A binder for this site on the bacterial endoribonuclease YbeY faces a mixed chemical problem. It must cover nonpolar patches and pair with an exposed strand edge, while accommodating the charged and polar side chains around them. All structures and binding effects here are computed estimates that only experiments could confirm.

Target sequence: MGVSIVDEQDRHSFDRQYLTAAINQVLELLEVNDLLLEVTIVDDARISQLNAKCFGRERPTNVISFPQDLDHGLLGDVVISAETVARETVDQGYSIEESLLYYAIHAMLHLLKYEHVGVSQEIADEMYQKQDELFEQVLSLSL

Starting binder, a 72-residue miniprotein: MASDFFVRIDKRYPTPSGIWVVVRLEAPARDDGSPWSLGLSVFVPGEFETEEELLEAAIRELAENGRASDDR

Co-folded model of the target and the binder:
């Protein structure tokens, strides 16, 4: 199985083949590469519409995730705003691919039930540490 | 001015305990935005008499299961 990436925005050009390979590497590191992950890249306007429809908040967010049926090989759906993630990582100097990857990893950890809100600091730290570790591991690979 | 998108049932797969549904969100092209289409799968328990009731239930399930990340 693996990741399927759909690009539904025109604000940022990015190397989709690289991002696909990077996310598949994360799935492998998490030992869930036999599951299907669907990632859709959108802009702020579209993610605001989805955020409003699902959660009543008409504003952009970096990522929205929807868990699916793990028993049937489906990890989930992830929707990422290219505009929000680029804006949120401007101080780190990430490329658009790095920004998309960083937040894709964040969403994948949520789909696997990691938490950082409403939990102890130790549990929140575990999720942030795992996210950073995966990000650095993938960036160190020759893809 | 805000543009609406359209939400509809794209596919449905009945089971004894409920219905697997693909909800389709679509927006047409406009001056400041590209068209887009997003399919989201969700299981909706129970039985429904109308497509409108099923769609409302499907959106409710997506909202209950889904998560917007606010990690800034």
């Amino acid at each position: 199985m693996g990741v399927s990436i759909v690009d539904e925005q025109d604000r940022h050009s990015f190397d989709r083949q690289y991002l696909t390979a990077a996310i598949n590497q994360v799935l492998e590191l998490l030992e869930v590469n036999d599951l299907l992950l669907e990632v859709t890249i959108v802009d702020d306007a579209r993610i605001s519409q989805l955020n409003a429809k699902c959660f009543g908040r008409e504003r952009p967010t970096n990522v929205i995730s929807f868990p699916q049926d793990l028993d049937h090989g489906l990890l989930g759906d992830v929707v990422i705003s290219a505009e929000t993630v680029a804006r949120e990582t401007v101080d780190q100097g990430y490329s658009i691919e790095e920004s998309l990857l960083y937040y894709a990893i964040h969403a994948m950890l949520h789909l696997l039930k990691y938490e950082h809100v409403g939990v102890s600091q130790e549990i929140a730290d575990e999720m942030y540490q795992k996210q950073d570790e995966l990000f650095e591991q993938v960036l160190s690979l020759s893809l | 001015m805000a543009s609406d998108f359209f939400v509809r049932i794209d596919k449905r797969y009945p089971t004894p305990s409920g219905i697997w549904v693909v909800v389709r969100l679509e927006a047409p092209a406009r001056d400041d935005g590209s068209p887009w289409s997003l399919g989201l799968s969700v299981f909706v328990p129970g039985e429904f008499e109308t497509e409108e009731e099923l769609l409302e239930a499907a959106i409710r399930e997506l909202a209950e299961n889904g998560r917007a990340s606010d990690d800034r």

## Trial 1: Leu40Lys

The binder's Leu40, on its third strand, rests against target Phe66 and Asp77. Leu40Lys is expected to reduce affinity sharply, and no reliable bound arrangement emerges. Lysine could in principle pair with the aspartate, but losing nonpolar cover for the phenylalanine probably costs more.

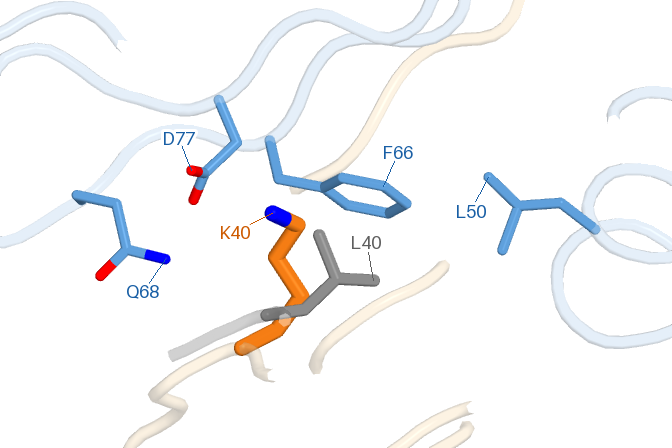
Leu40Lys beside target Phe66 and Asp77, with the old side chain gray, the new one orange and target residues blue. The close-ups each come from a single predicted structure, whose polar contacts are dashed; the text follows the consensus of the predictions, so the two can differ.

## Trial 2: Asp70Lys

Binder loop residue Asp70 only grazes target Arg59 and Thr61. With Asp70Lys, affinity is expected to fall. The lysine finds no lasting partner, and binder Arg67 loses its hydrogen bond to target His110. A positive charge may be unwelcome so near the target's arginine.

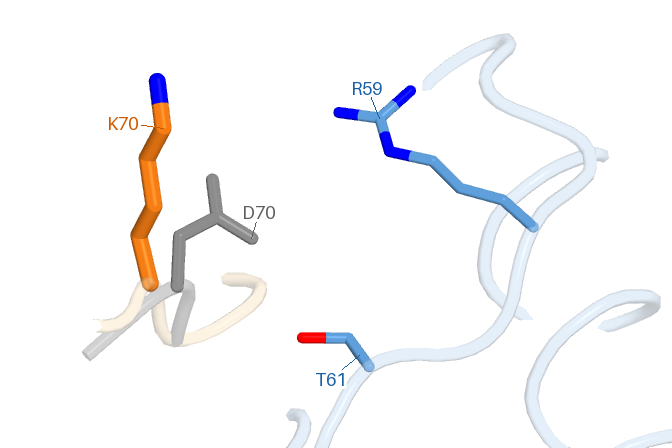
Asp70Lys with target Arg59 and Thr61.

## Trial 3: Trp36His + Ile59Asn

On the binder's third strand, Trp36 lies against target Glu8, Val42 and Arg46, while Ile59 in its helix meets target Lys53. A large reduction in affinity is expected, and the complex cannot be modelled with confidence. Both edits trade nonpolar surface for polar groups, so either could be responsible.

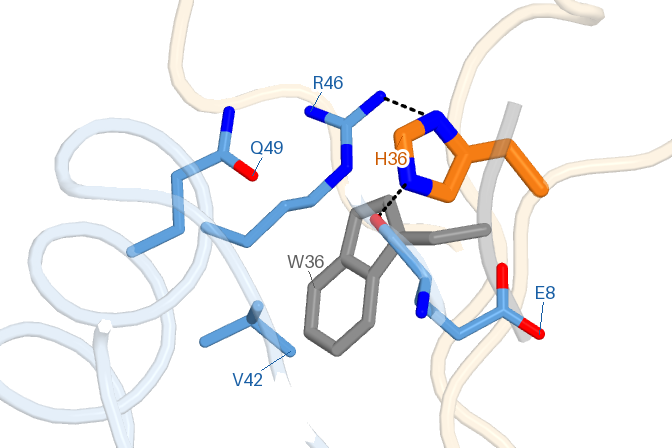
Trp36His with target Glu8, Val42, Arg46 and Gln49.

## Trial 4: Met1Ser + Arg67Tyr

Binder Met1 has no stable contact. Arg67, on the binder's fourth strand, pairs backbones with target Ser65, hydrogen-bonds to His110 and forms a salt bridge with Glu115. The pair is expected to enhance affinity and is carried forward.

Tyr67 keeps the backbone pairing and settles against target Pro67, whereas Ser1 merely brushes the target. Laying a ring against proline may be worth more than an exposed salt bridge, although the edits are not tested separately.

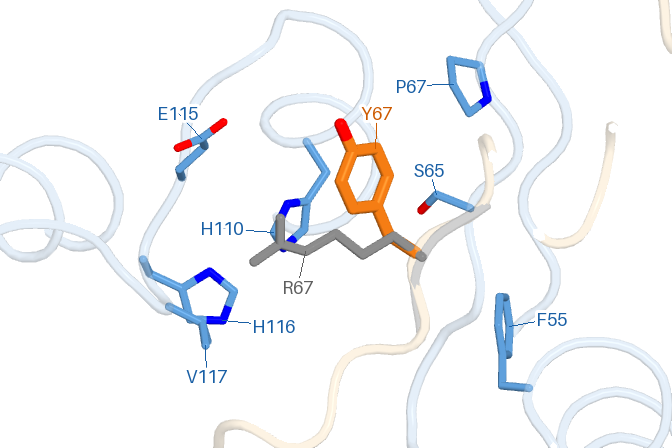
Arg67Tyr with target Ser65, Pro67, His110 and Glu115.

## Trial 5: Ala2Phe + Phe5Tyr

Near the binder's N-terminus, Ala2 skims target Glu58, and Phe5 leans on target Gln49 and Lys53. These edits are expected to reduce affinity greatly. Phe2 hardly reaches the target, Tyr5 loses Lys53, and the binder loop carrying Asp32 and Ser34 gives up hydrogen bonds. The added hydroxyl or the extra ring may displace this region.

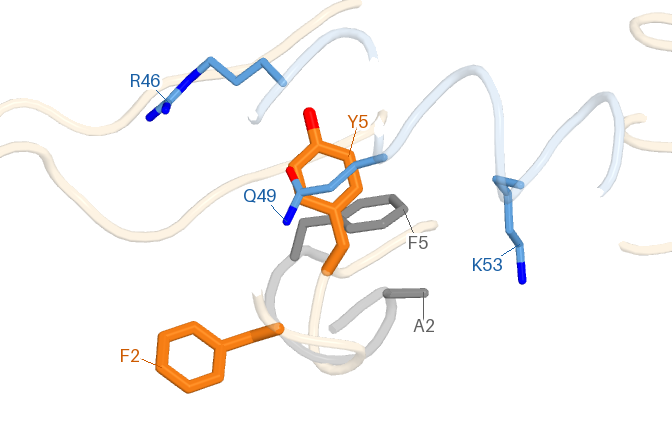
Ala2Phe + Phe5Tyr with target Arg46, Gln49 and Lys53.

## Trial 6: Ile59Trp + Ala63Leu

In the binder's helix, Ile59 touches target Lys53 and Ala63 touches target Cys54. Enhanced affinity is expected, and both edits join the best design so far.

The larger side chains keep the same partners, probably covering the lysine's hydrocarbon stem and the cysteine more fully. Elsewhere, binder Phe5 gains target Leu50 and binder Trp20 gains target His72 and Leu74, though some loop hydrogen bonds disappear. Neither edit can take sole credit.

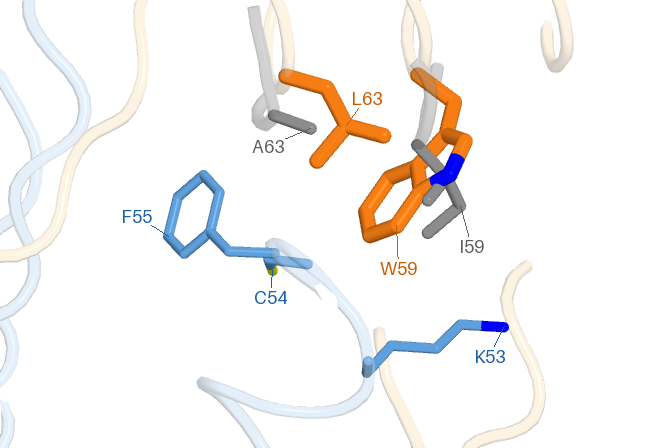
Ile59Trp + Ala63Leu with target Lys53, Cys54 and Phe55.

## Trial 7: Ser3Pro + Gly66Ser

Binder Ser3 lightly touches target Gln49 and Lys53, and binder Gly66 sits just against target Phe55, Ser65, Phe66 and Pro67. Affinity is expected to drop steeply. Pro3 makes a backbone hydrogen bond to Gln49 and the new serine presses on both phenylalanines, but binder Tyr67 loses its packing against target Ser65 and Pro67. There may be no room for a side chain at position 66, though the proline could also contribute.

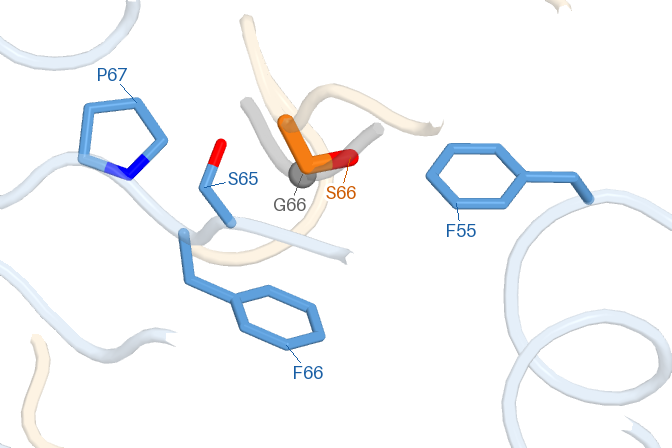
Gly66Ser with target Phe55, Ser65, Phe66 and Pro67.

## Trial 8: Phe5Gly + Leu63Ala

Binder Phe5 now covers target Gln49, Leu50 and Lys53, and binder Leu63 covers Cys54. The combination is expected to reduce affinity. Gly5 holds no contact, and Ala63 only grazes target Phe55. Both edits probably leave the target's helix less well covered.

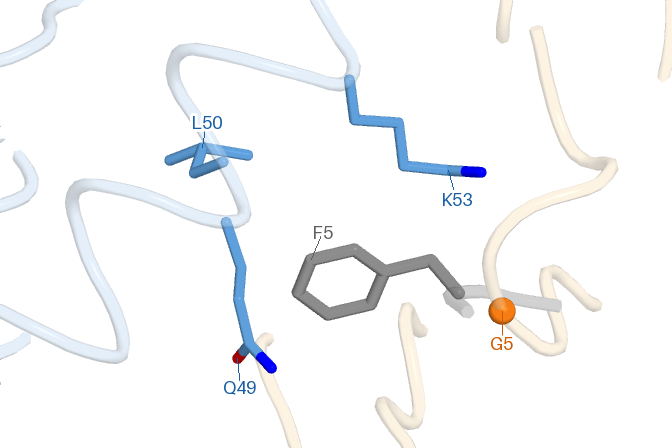
Phe5Gly with target Gln49, Leu50 and Lys53.

## Trial 9: Ser1Met + Tyr67Arg

Binder Ser1 has no regular partner, while Tyr67 pairs backbones with target Ser65 and lies against Ser65, Pro67 and His110. Restoring the original residues is expected to reduce affinity substantially. Arg67 recovers its hydrogen bond and salt bridge but leaves Pro67. Because Met1 still has no steady contact, the lost ring is the likelier cause, consistent with trial 4.

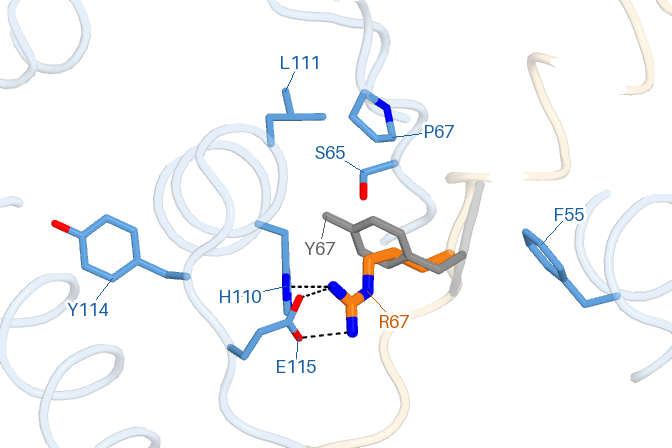
Tyr67Arg with target Ser65, Pro67, His110 and Glu115.

## Trial 10: Leu62His + Asp71Val

Leu62 in the binder's helix contacts target Phe66, and Asp71 in its tail forms a salt bridge with target Arg57. The expected result is a severe loss of affinity, with no dependable placement of the binder. A polar ring beside Phe66 and removal of the charge pair are both plausible causes.

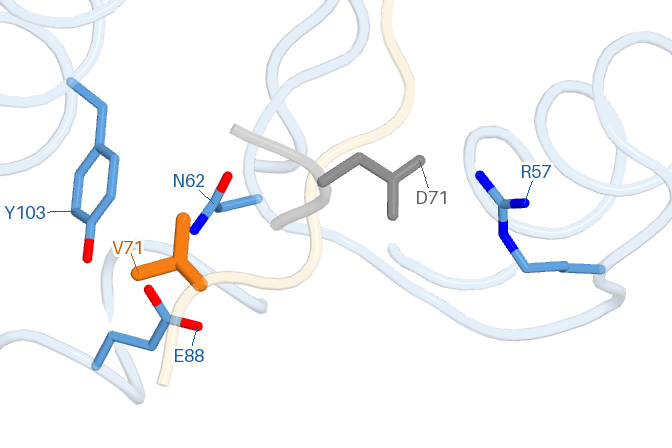
Asp71Val, overlaid on the earlier design's pose, with target Arg57 and Asn62.

## Trial 11: Leu40Ala + Phe43Tyr

Binder Leu40 sits on target Phe66 and Asp77, and Phe43, on the same strand, meets target His72. Together the edits are expected to reduce affinity markedly. Ala40 no longer reaches Phe66, Tyr43 leaves His72, and binder Tyr67 slips off target Pro67. As in trial 1, uncovering Phe66 may be costly, but the Tyr43 edit could share the blame.

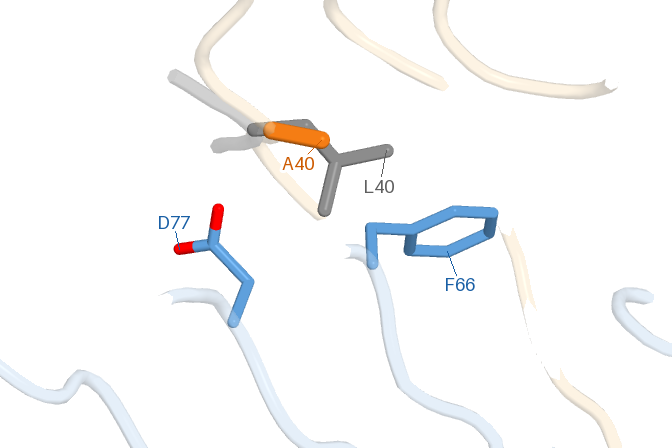
Leu40Ala with target Phe66 and Asp77.

## Trial 12: Ser41Asn

Ser41, on the binder's third strand, hydrogen-bonds through its backbone to target Gln68 and Asp77. Ser41Asn is expected to enhance affinity, making this the best design so far.

Asparagine keeps those bonds, adds side-chain hydrogen bonds to target Glu38 and Asp77, and touches Leu74. Its amide probably reaches acidic groups that serine is too short to engage. The gain comes despite binder Asp71 losing its salt bridge.

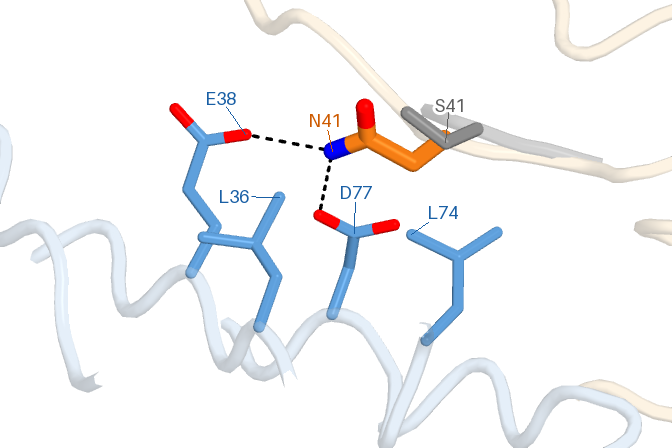
Ser41Asn with target Leu36, Glu38, Leu74 and Asp77.

## Trial 13: Ser34Arg

Binder loop residue Ser34 hydrogen-bonds to target Arg46 through both backbone and side chain. Ser34Arg is expected to leave affinity essentially unchanged and is not kept. Only the backbone bond survives, suggesting that the serine hydroxyl contributes little.

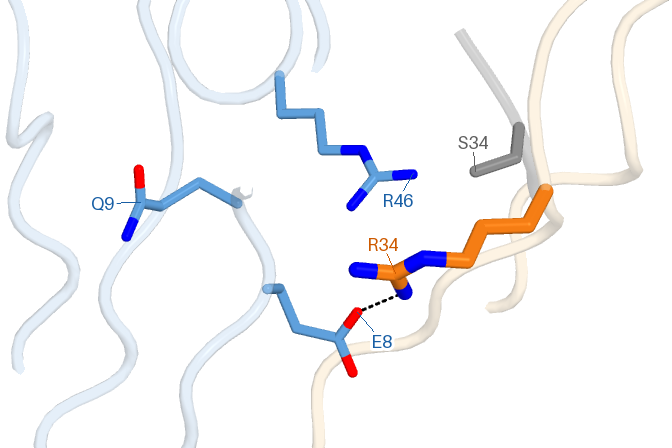
Ser34Arg with target Glu8, Gln9 and Arg46.

## Trial 14: Trp36Val + Leu63Ala

Binder Trp36 spans target Glu8, Val42 and Arg46 and hydrogen-bonds to Gln49, while binder Leu63 rests on Cys54. Affinity is expected to decline heavily. Ala63 still touches Cys54, but Val36 retains only Arg46, and binder Phe5 loses target Leu50 and Lys53. Valine seems too small to replace the indole, though the effect of shrinking position 63 cannot be separated.

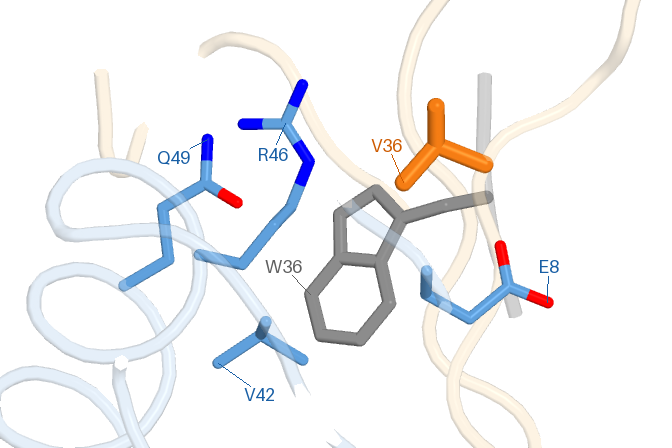
Trp36Val with target Glu8, Val42, Arg46 and Gln49.

## Trial 15: Asn65His

Asn65, in the binder's helix, lies against target Pro67. No appreciable change in affinity is expected from Asn65His, so asparagine stays. Histidine keeps the proline contact, and binder Asp71 regains its salt bridge to target Arg57 without evident benefit.

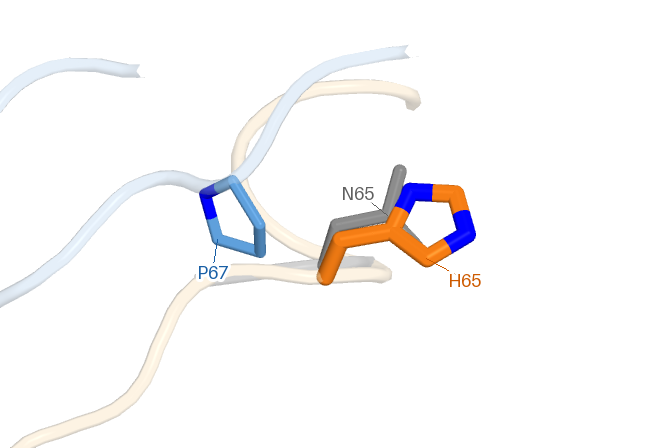
Asn65His with target Pro67.

## Trial 16: Ser34Arg + Asn65Ile

Binder Ser34 hydrogen-bonds to target Arg46, and binder Asn65 touches Pro67. This pair is expected to reduce affinity. Arg34 again keeps just the backbone bond. Ile65 adds contact with target Phe66, but binder Phe5, Trp20 and Trp36 each lose a nonpolar partner. Since Ser34Arg alone is neutral, suspicion falls on the branched isoleucine, which may shift how the binder sits.

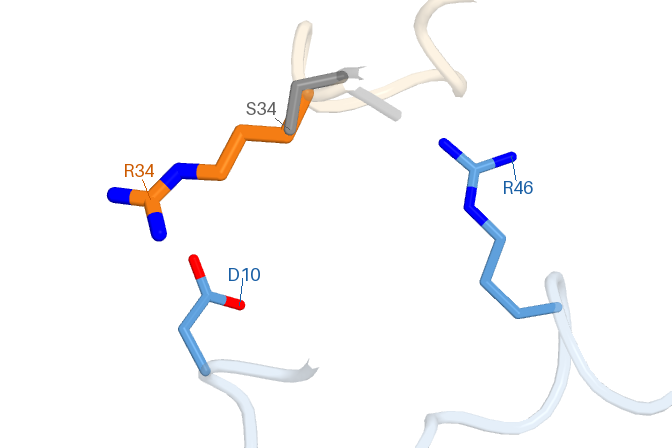
Ser34Arg with target Asp10 and Arg46.

## What this target wants

The best design overall comes from trial 12 and carries Met1Ser + Ser41Asn + Ile59Trp + Ala63Leu + Arg67Tyr. Its interface is modelled with confidence, and its predicted affinity is far above that of the starting binder.

Final sequence: SASDFFVRIDKRYPTPSGIWVVVRLEAPARDDGSPWSLGLNVFVPGEFETEEELLEAAWRELLENGYASDDR

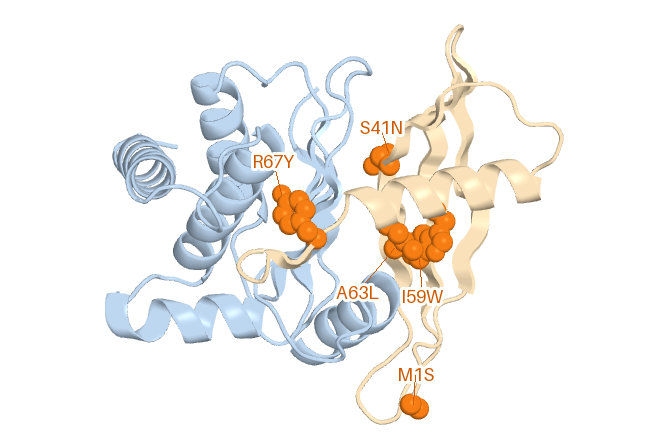
The final complex, with the target pale blue, the binder pale orange and side chains that differ from the start as orange spheres.

The predictions favor broad nonpolar coverage: binder Leu40 and Leu62 on target Phe66, binder Trp36 across target Val42 and Arg46, and binder Phe5, Trp59 and Leu63 along the target helix bearing Leu50, Lys53 and Cys54. They also favor backbone pairing from binder positions 67 and 69 to target Ser65 and Val63, an aromatic ring at 67 against target Pro67, and an amide at 41 donating hydrogen bonds to target Glu38 and Asp77.

Much of this evidence comes from paired edits, but the predictions argue against shrinking the nonpolar anchors or making them polar, and against lysine at binder positions 40 and 70. More tentatively, they favor keeping glycine at 66 and a polar residue at 65. A new contact or salt bridge appears to be a poor bargain when it costs packing elsewhere.